Client: What stands out on this target is an aspartate near the end of a helix, with a lysine-bearing loop and then a strand just after it. What is the protein, and what are we starting from?

Consultant: It is the host attachment protein from Oxalobacteraceae, perhaps only one domain of it, and the binder is a nanobody. Nothing here has been measured: the structures and the binding outcomes alike are computational estimates.

Target sequence: MAATWIVSANASRARFFSQSNLTDPLEEFEDMVNDAARLSTSEVETDRMGPTSAGKSIHNVGGATPNKTFEPKQMPDKRAAEFFARDIAEYLLRAHREGRFQQLSLVVSPQFLGALRKFLDPSLQDAVKLELNKDYTHFSPEELRQHIQMH
Starting nanobody: QVQLQESGGGLVQPGGSLRLSCAASGDLSSLYKVGWYRQAPGHQRELVAVKYNDGKEEYTESVKGRFTISRDNARKMVYLQMNSLKPEDTAVYYCNARRADRVDDITWFKNYWGQGTQVTVSS

Folding the sequences together gives this model.
Amino acid sequence: MAATWIVSANASRARFFSQSNLTDPLEEFEDMVNDAARLSTSEVETDRMGPTSAGKSIHNVGGATPNKTFEPKQMPDKRAAEFFARDIAEYLLRAHREGRFQQLSLVVSPQFLGALRKFLDPSLQDAVKLELNKDYTHFSPEELRQHIQMH
Amino acid sequence: QVQLQESGGGLVQPGGSLRLSCAASGDLSSLYKVGWYRQAPGHQRELVAVKYNDGKEEYTESVKGRFTISRDNARKMVYLQMNSLKPEDTAVYYCNARRADRVDDITWFKNYWGQGTQVTVSS
Repeated sequence: MAATWIVSANASRARFFSQSNLTDPLEEFEDMVNDAARLSTSEVETDRMGPTSAGKSIHNVGGATPNKTFEPKQMPDKRAAEFFARDIAEYLLRAHREGRFQQLSLVVSPQFLGALRKFLDPSLQDAVKLELNKDYTHFSPEELRQHIQMH
Repeated sequence: QVQLQESGGGLVQPGGSLRLSCAASGDLSSLYKVGWYRQAPGHQRELVAVKYNDGKEEYTESVKGRFTISRDNARKMVYLQMNSLKPEDTAVYYCNARRADRVDDITWFKNYWGQGTQVTVSS
């Protein structure tokens, strides 16, 4: 009997579930929250000043001109998401090496899946049984199980 | 369905070369990646080399510059050229292929493994 872990994640949150058999309930055992990405994602998408608002003391009055000059390296939401993805991948790798699971299912928002894949060790990639490109981080364990089990 | 069969293993002296072959019963062009893994007694199976369908290759550090993975889709073959062999390369070598089947937003992965071929490097 092989233990399967299910990770349901987006850039702000990662929920971890275990399941021994396909018909068993999902048992949530870990819930990681990325406070930086969660707060910044909501506020940055509505903030017209962008990620360099904290850097407005650099030189420019940000009044009429968008502050885009330094923005690629000053996008904390993207960097925070990449750090979160790395943390998730490191947690998974350690757990896999310890034998806590043999198979992995990823239910990850399309925007975050690329970041997560960047940090997955080849041994973890080999353990992935299923990828579902959906943000189901808001589902109950039973709702999540039903959507995974349909496949 | 894909079945894999390795060949080309054997006994070789340090510094020697071997070419491992992996025959596939199936279309290699549909595979997400192909690779070679090895397992020495008392150790976990480890990656040696992998080649993705976009041509990208990855090698474990201890074999970089010495081993080369290649594939011939027309002949349905995967190869591992092993040069400058060392005693620590002694292991059972496994051919691996990984298929991805995508429907809508979901992708299922399936791994295929050969039976393994022994490589022994000793004087």

Residues are counted straight along each chain, not by an antibody scheme. The aspartate is the target's Asp126. In the starting model the binder's CDR3 runs beside the target's strand, and its residues 105, 107 and 109 make backbone-to-backbone hydrogen bonds with target Asn133, Glu131 and Lys129. This design is the first incumbent.

Client: Take the first mutant, which pairs two replacements in the binder: Lys33 to Pro in CDR1 and Asp105 to Asn in CDR3. Lys33 forms a salt bridge with target Asp126. Asp105 forms one with target Lys134, besides its backbone bond to Asn133. How does the pair fare?

Consultant: It is a poorer predicted binder, so the incumbent stays. The model gives no dependable placement for either new residue, so there are no new contacts to read. Both replacements remove a charge that faces an opposite charge on the target, which may be the cost, but the pair can't say which one matters more.

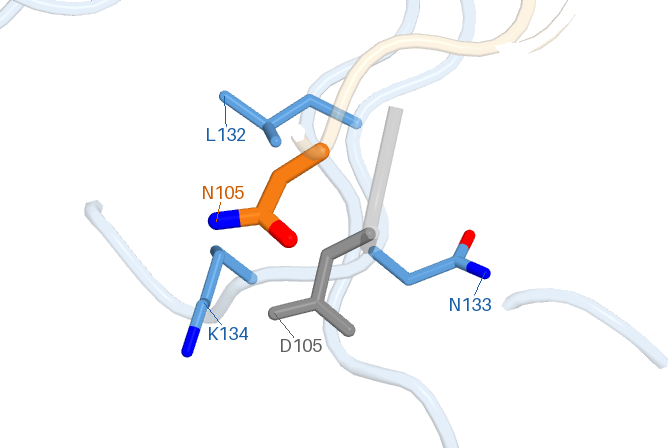
Binder Asp105 to Asn, laid onto the earlier pose near target Leu132, Asn133 and Lys134, with the old side chain gray, the new one orange and the target blue. Here and below, any dashes link polar atoms that lie close in one sampled model; only those that persist from model to model count as bonds in the text.

Client: Next, two CDR3 replacements together: Arg98 to Asn and Thr107 to Tyr. The binder's Arg98 hydrogen-bonds to the target backbone at Gln125, Asp126 and Val128 and lies against Asp126. Thr107 contributes its backbone bond to Glu131.

Consultant: This mutant is predicted to be very harmful, and the incumbent is unchanged. Again the new residues can't be placed reliably. Asn is shorter than Arg and uncharged, so it probably can't replace Arg98's contacts around the acidic Asp126. Tyr107 may add to the damage; the two aren't separated here.

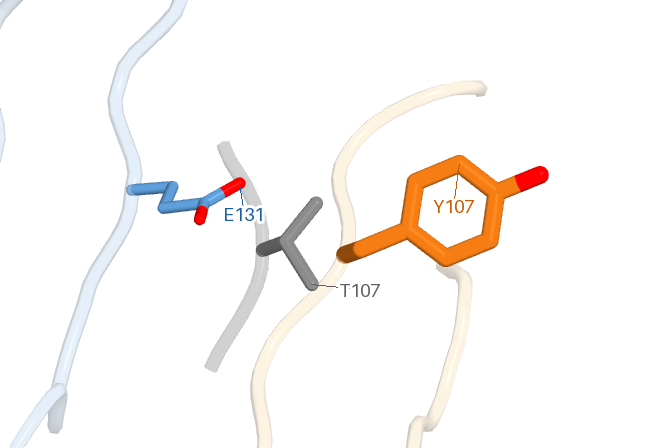
Binder Thr107 to Tyr, laid onto the earlier pose beside target Glu131.

Client: What about a single replacement, Phe109 to Arg? That CDR3 phenylalanine rests against target Val128, Lys129 and Glu131, and its backbone bonds to Lys129.

Consultant: It is a far poorer predicted binder, and the incumbent holds its place. No trustworthy position emerges for Arg109. The likely loss is the aromatic, nonpolar surface that Phe109 lays over this patch of the target.

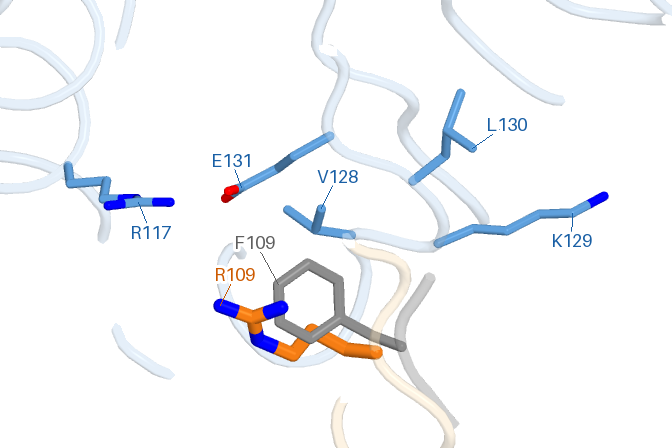
Binder Phe109 to Arg, laid onto the earlier pose near target Arg117, Val128, Lys129, Leu130 and Glu131.

Client: Now Thr107 alone, changed to Asn. The old residue's only listed contact is the backbone bond to target Glu131, which any side chain might seem to allow.

Consultant: Even so, the replacement is predicted to be strongly harmful, and the incumbent remains. The model doesn't place Asn107 with any assurance. Asn is close to Thr in size but more polar, which may suit this spot badly. The contacts themselves don't explain so large a drop.

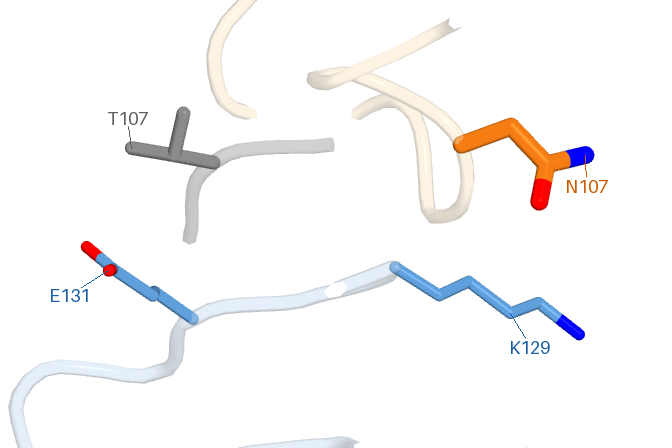
Binder Thr107 to Asn, laid onto the earlier pose near target Lys129 and Glu131.

Client: The following mutant trims two CDR3 side chains, Ile106 to Ser and Phe109 to Thr. Ile106 sits against target Leu130, Leu132 and His151; Phe109 has the contacts we've just discussed.

Consultant: The pair makes a far poorer predicted binder, so neither replacement is kept. Neither new side chain has a placement worth interpreting. Both are smaller and more polar than what they replace, so the likely cost is lost nonpolar contact. How the blame divides between them is open.

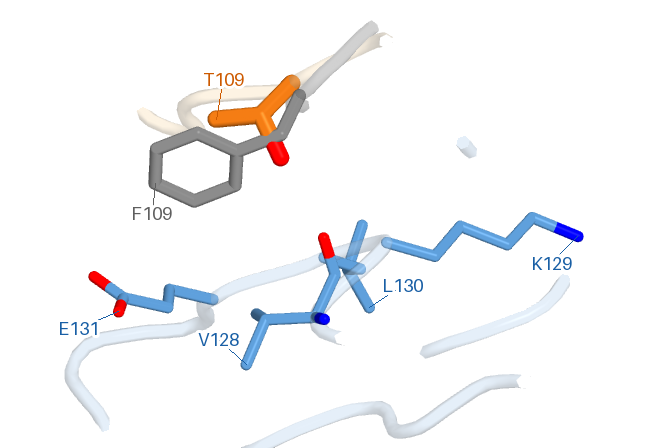
Binder Phe109 to Thr, laid onto the earlier pose near target Val128, Lys129, Leu130 and Glu131.

Client: Another CDR3 pair: Arg98 to Val and Asp105 to Tyr. That touches the arginine at the target's Asp126 and the aspartate at its Lys134.

Consultant: It is predicted to be harmful, plainly though not drastically, and the incumbent stands. The pose is too uncertain to show what Val98 or Tyr105 would touch. Both replacements are uncharged, so each gives up a charge that suits its target neighbor. That is a reasonable suspicion, not an assignment of blame.

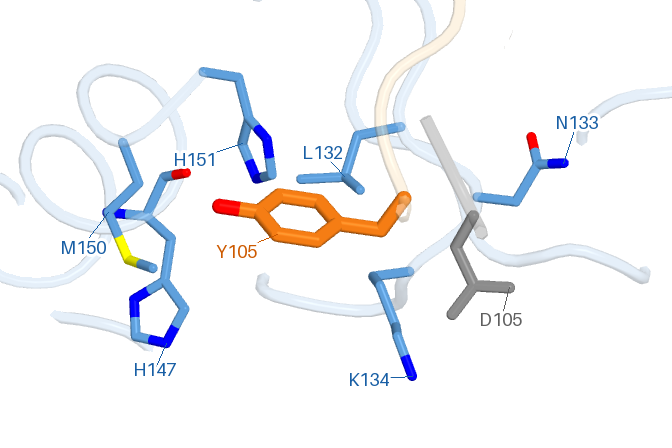
Binder Asp105 to Tyr, laid onto the earlier pose near target Leu132, Asn133, Lys134, His147, Met150 and His151.

Client: Let's move to CDR2. Glu58 only grazes target Pro122. What happens with Glu58 to Lys?

Consultant: The replacement is predicted to be harmless: there is essentially no change, and the incumbent keeps Glu58. Lys58 has the same marginal contact with Pro122. Reversing the charge seems to matter little here, probably because neither side chain is much engaged.

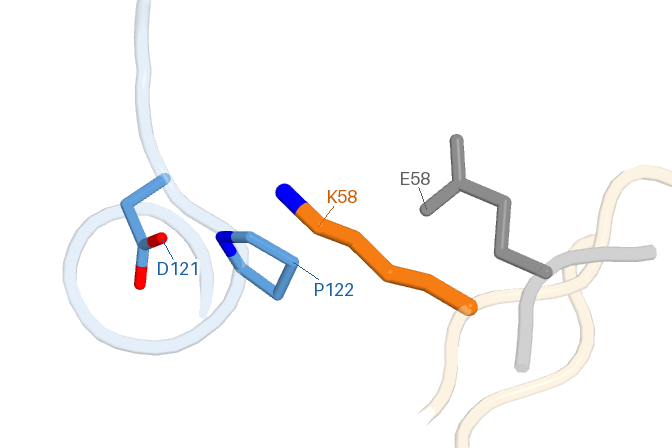
Binder Glu58 to Lys near target Asp121 and Pro122.

Client: And Glu58 to Tyr, at that same lightly used position?

Consultant: This one is a better predicted binder and becomes the incumbent, so Tyr58 is carried forward. The new side chain lies firmly against target Pro122. An aromatic ring against a proline is a favorable nonpolar contact, and that likely accounts for the gain.

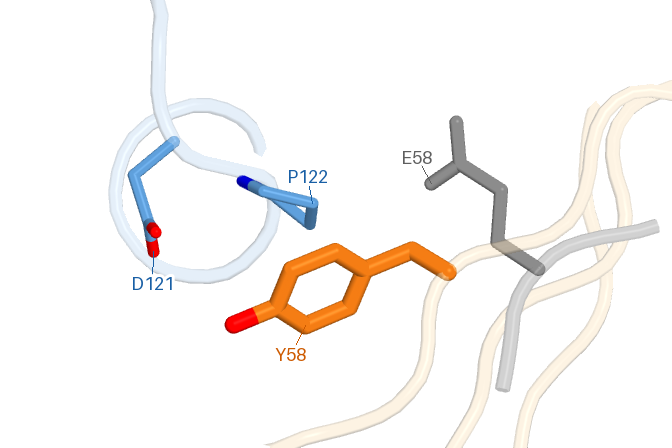
Binder Glu58 to Tyr near target Asp121 and Pro122.

Client: With Tyr58 in place, back to CDR3 for Thr107 to Trp. The threonine still has its backbone bond to target Glu131.

Consultant: The mutant is a poorer predicted binder, and the incumbent keeps Thr107. Trp107 has no placement one could rely on. Trp is much larger than Thr, so crowding is a plausible reason.

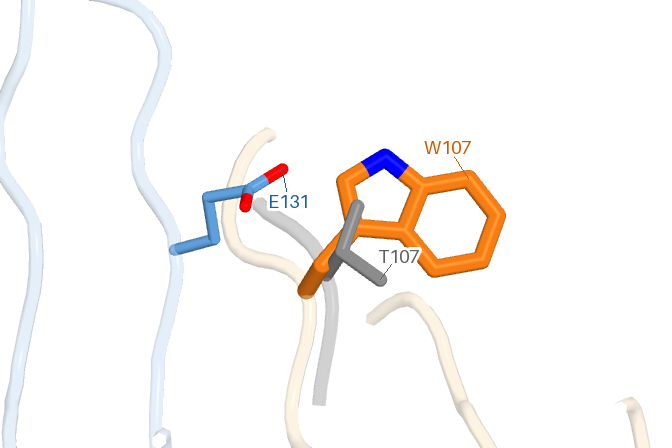
Binder Thr107 to Trp beside target Glu131.

Client: Then Phe109 to Lys. In the current incumbent, Phe109 touches target Val128, Lys129, Leu130 and Glu131 and keeps its backbone bond to Lys129.

Consultant: It is predicted to be severely harmful, and Phe109 stays. Where Lys109 would sit is unclear. As with Arg and Thr at this position, the replacement lacks an aromatic ring, and that is the simplest common explanation.

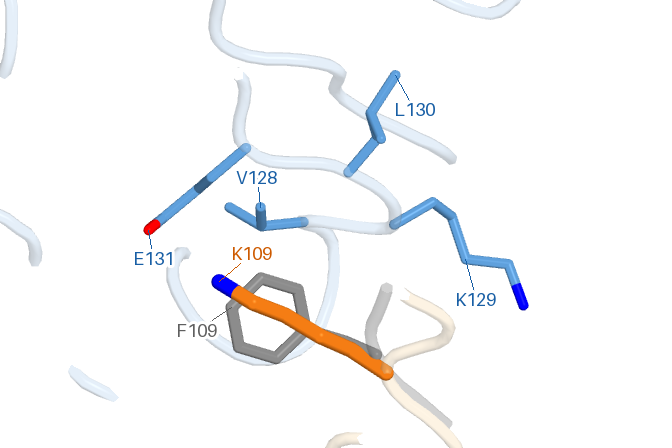
Binder Phe109 to Lys, laid onto the earlier pose near target Val128, Lys129, Leu130 and Glu131.

Client: Next comes a CDR3 pair, Arg99 to Leu with Ile106 to Ser. Arg99 has no lasting contact with the target, while Ile106 now rests against Leu130 and His151.

Consultant: Together they make a better predicted binder, and both are carried forward alongside Tyr58. Leu99 still has no steady partner on the target. Ser106 keeps only His151, and Phe109 gives up its touch on Leu130. With fewer contacts listed, the model doesn't explain the gain, and the two replacements can't be credited separately.

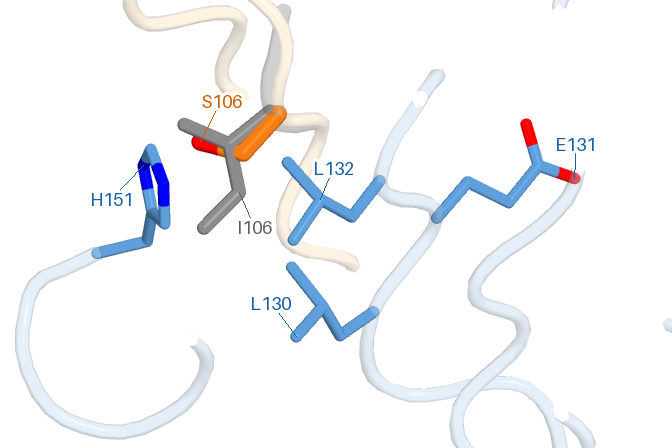
Binder Ile106 to Ser near target Leu130, Glu131, Leu132 and His151.

Client: Now two phenylalanines, Tyr32 to Phe in CDR1 and Asn111 to Phe in CDR3. Tyr32 is only marginally in contact with target Gln125, whereas Asn111 hydrogen-bonds to the backbone of Asp126.

Consultant: The mutant is a much poorer predicted binder, and the incumbent is retained. Neither Phe is located well enough to describe. The Phe side chain can't hydrogen-bond, so losing Asn111's bond is the likelier problem, though the pair doesn't prove it.

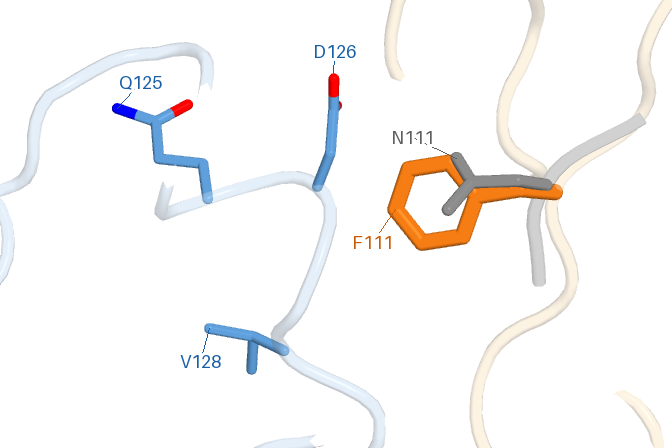
Binder Asn111 to Phe, laid onto the earlier pose near target Gln125, Asp126 and Val128.

Client: Lys33 again, this time alone and changed to Asn. The lysine has its salt bridge with target Asp126.

Consultant: The replacement is predicted to be helpful, and Asn33 joins the incumbent. It hydrogen-bonds to target Gln125 in place of the salt bridge. Nearby, Arg98 now lies against Gln125 and Asn111 against Asp126, while Tyr37 shifts its hydrogen bond from Asp126 to Gln125. Tyr52 loses its bond to Gln125, and Arg98 its bond to the Asp126 backbone. A small polar residue evidently suits this spot, but such mixed changes don't fully explain why it is favored.

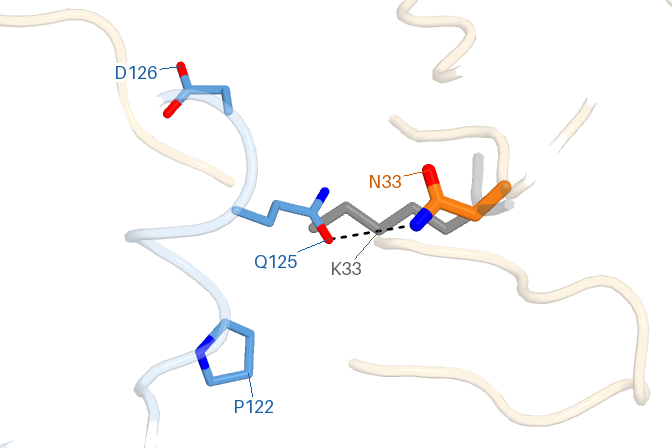
Binder Lys33 to Asn near target Pro122, Gln125 and Asp126.

Client: Another pair: Val50 to Ala in CDR2 and Thr107 to Ile in CDR3. Val50 is at the fringe of target Gln125, and Thr107 still has its backbone bond to Glu131.

Consultant: This is a better predicted binder, so Ala50 and Ile107 are both carried forward. Ala50 remains at the fringe, and Ile107 keeps the backbone bond. Tyr52 regains a hydrogen bond to Gln125, but Asn33 and Tyr37 lose theirs, and Arg98 loses its bond to the Val128 backbone. The contacts don't account for the gain. Ile is nonpolar and smaller than Trp, which may help at 107, but Ala50 could share the credit.

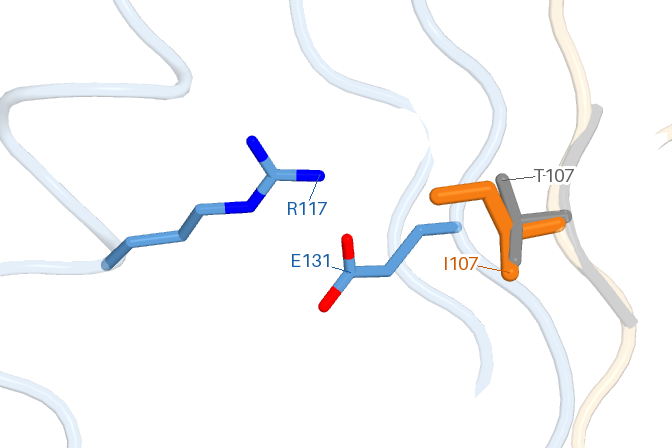
Binder Thr107 to Ile near target Arg117 and Glu131.

Client: One more at Arg98, now alone: Arg98 to Tyr. In this incumbent the arginine hydrogen-bonds to the backbone of target Gln125 and lies against that residue.

Consultant: It is a far poorer predicted binder, and Arg98 stays. Tyr98 can't be positioned with confidence. Tyr is neutral, so losing the positive charge near Asp126 is a plausible reason.

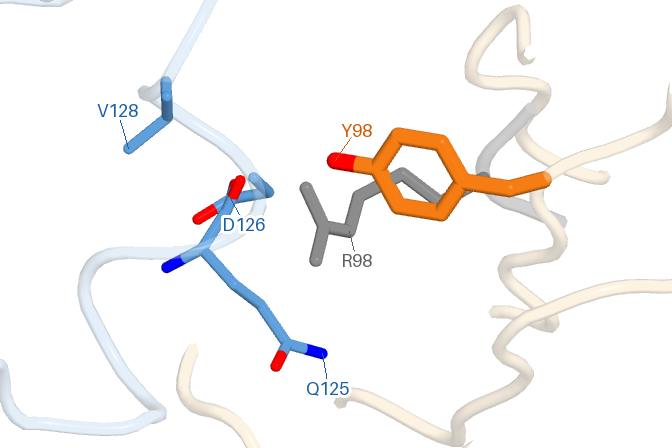
Binder Arg98 to Tyr, laid onto the earlier pose near target Gln125, Asp126 and Val128.

Client: Which design finishes as the best, then?

Consultant: The mutant that brought in Ala50 and Ile107. Against the start it carries Asn33, Ala50, Tyr58, Leu99, Ser106 and Ile107, and it is a far better predicted binder than the starting design.

Final nanobody: QVQLQESGGGLVQPGGSLRLSCAASGDLSSLYNVGWYRQAPGHQRELVAAKYNDGKEYYTESVKGRFTISRDNARKMVYLQMNSLKPEDTAVYYCNARLADRVDDSIWFKNYWGQGTQVTVSS

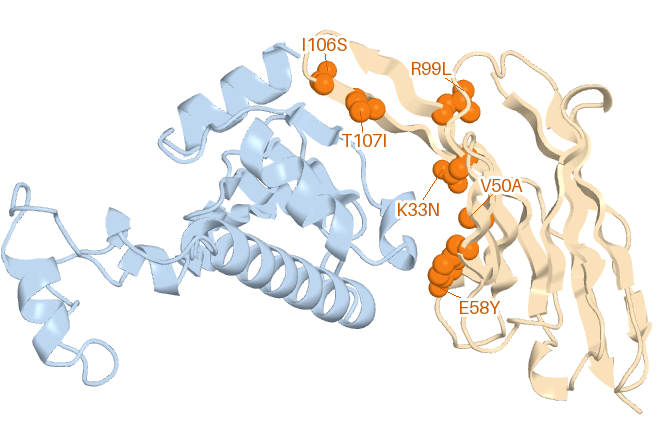
The whole final complex, with the target pale blue, the binder pale orange and the side chains that differ from the start shown as orange spheres.

Client: What does this target want from a binder?

Consultant: The predictions favor a CDR3 that lines up with the target's strand, with a large aromatic at 109 over Val128, Lys129 and Glu131. Arg and Lys each fail there alone, and Thr fails in a pair. At 98 they favor Arg beside Gln125 and Asp126: Tyr fails alone, and Asn and Val fail in pairs. Position 107 seems to want a side chain of modest size and limited polarity. Thr and Ile are accepted, Ile alongside Ala50, while Asn and Trp are harmful.

An acidic residue at 105 suits Lys134, and Asn at 111 suits the Asp126 backbone, though both were changed only in pairs. Trp108, never varied, lies against Lys129, Leu130 and His151 in the final model. At 58, an aromatic against Pro122 is favored over either charge. At 33, a small polar Asn is favored over Lys, so that salt bridge to Asp126 is dispensable. Ser is tolerated at 106, at least together with Leu99.

What to avoid, on these predictions, is removing the aromatic at 109, the positive charge at 98, or the fit at 107.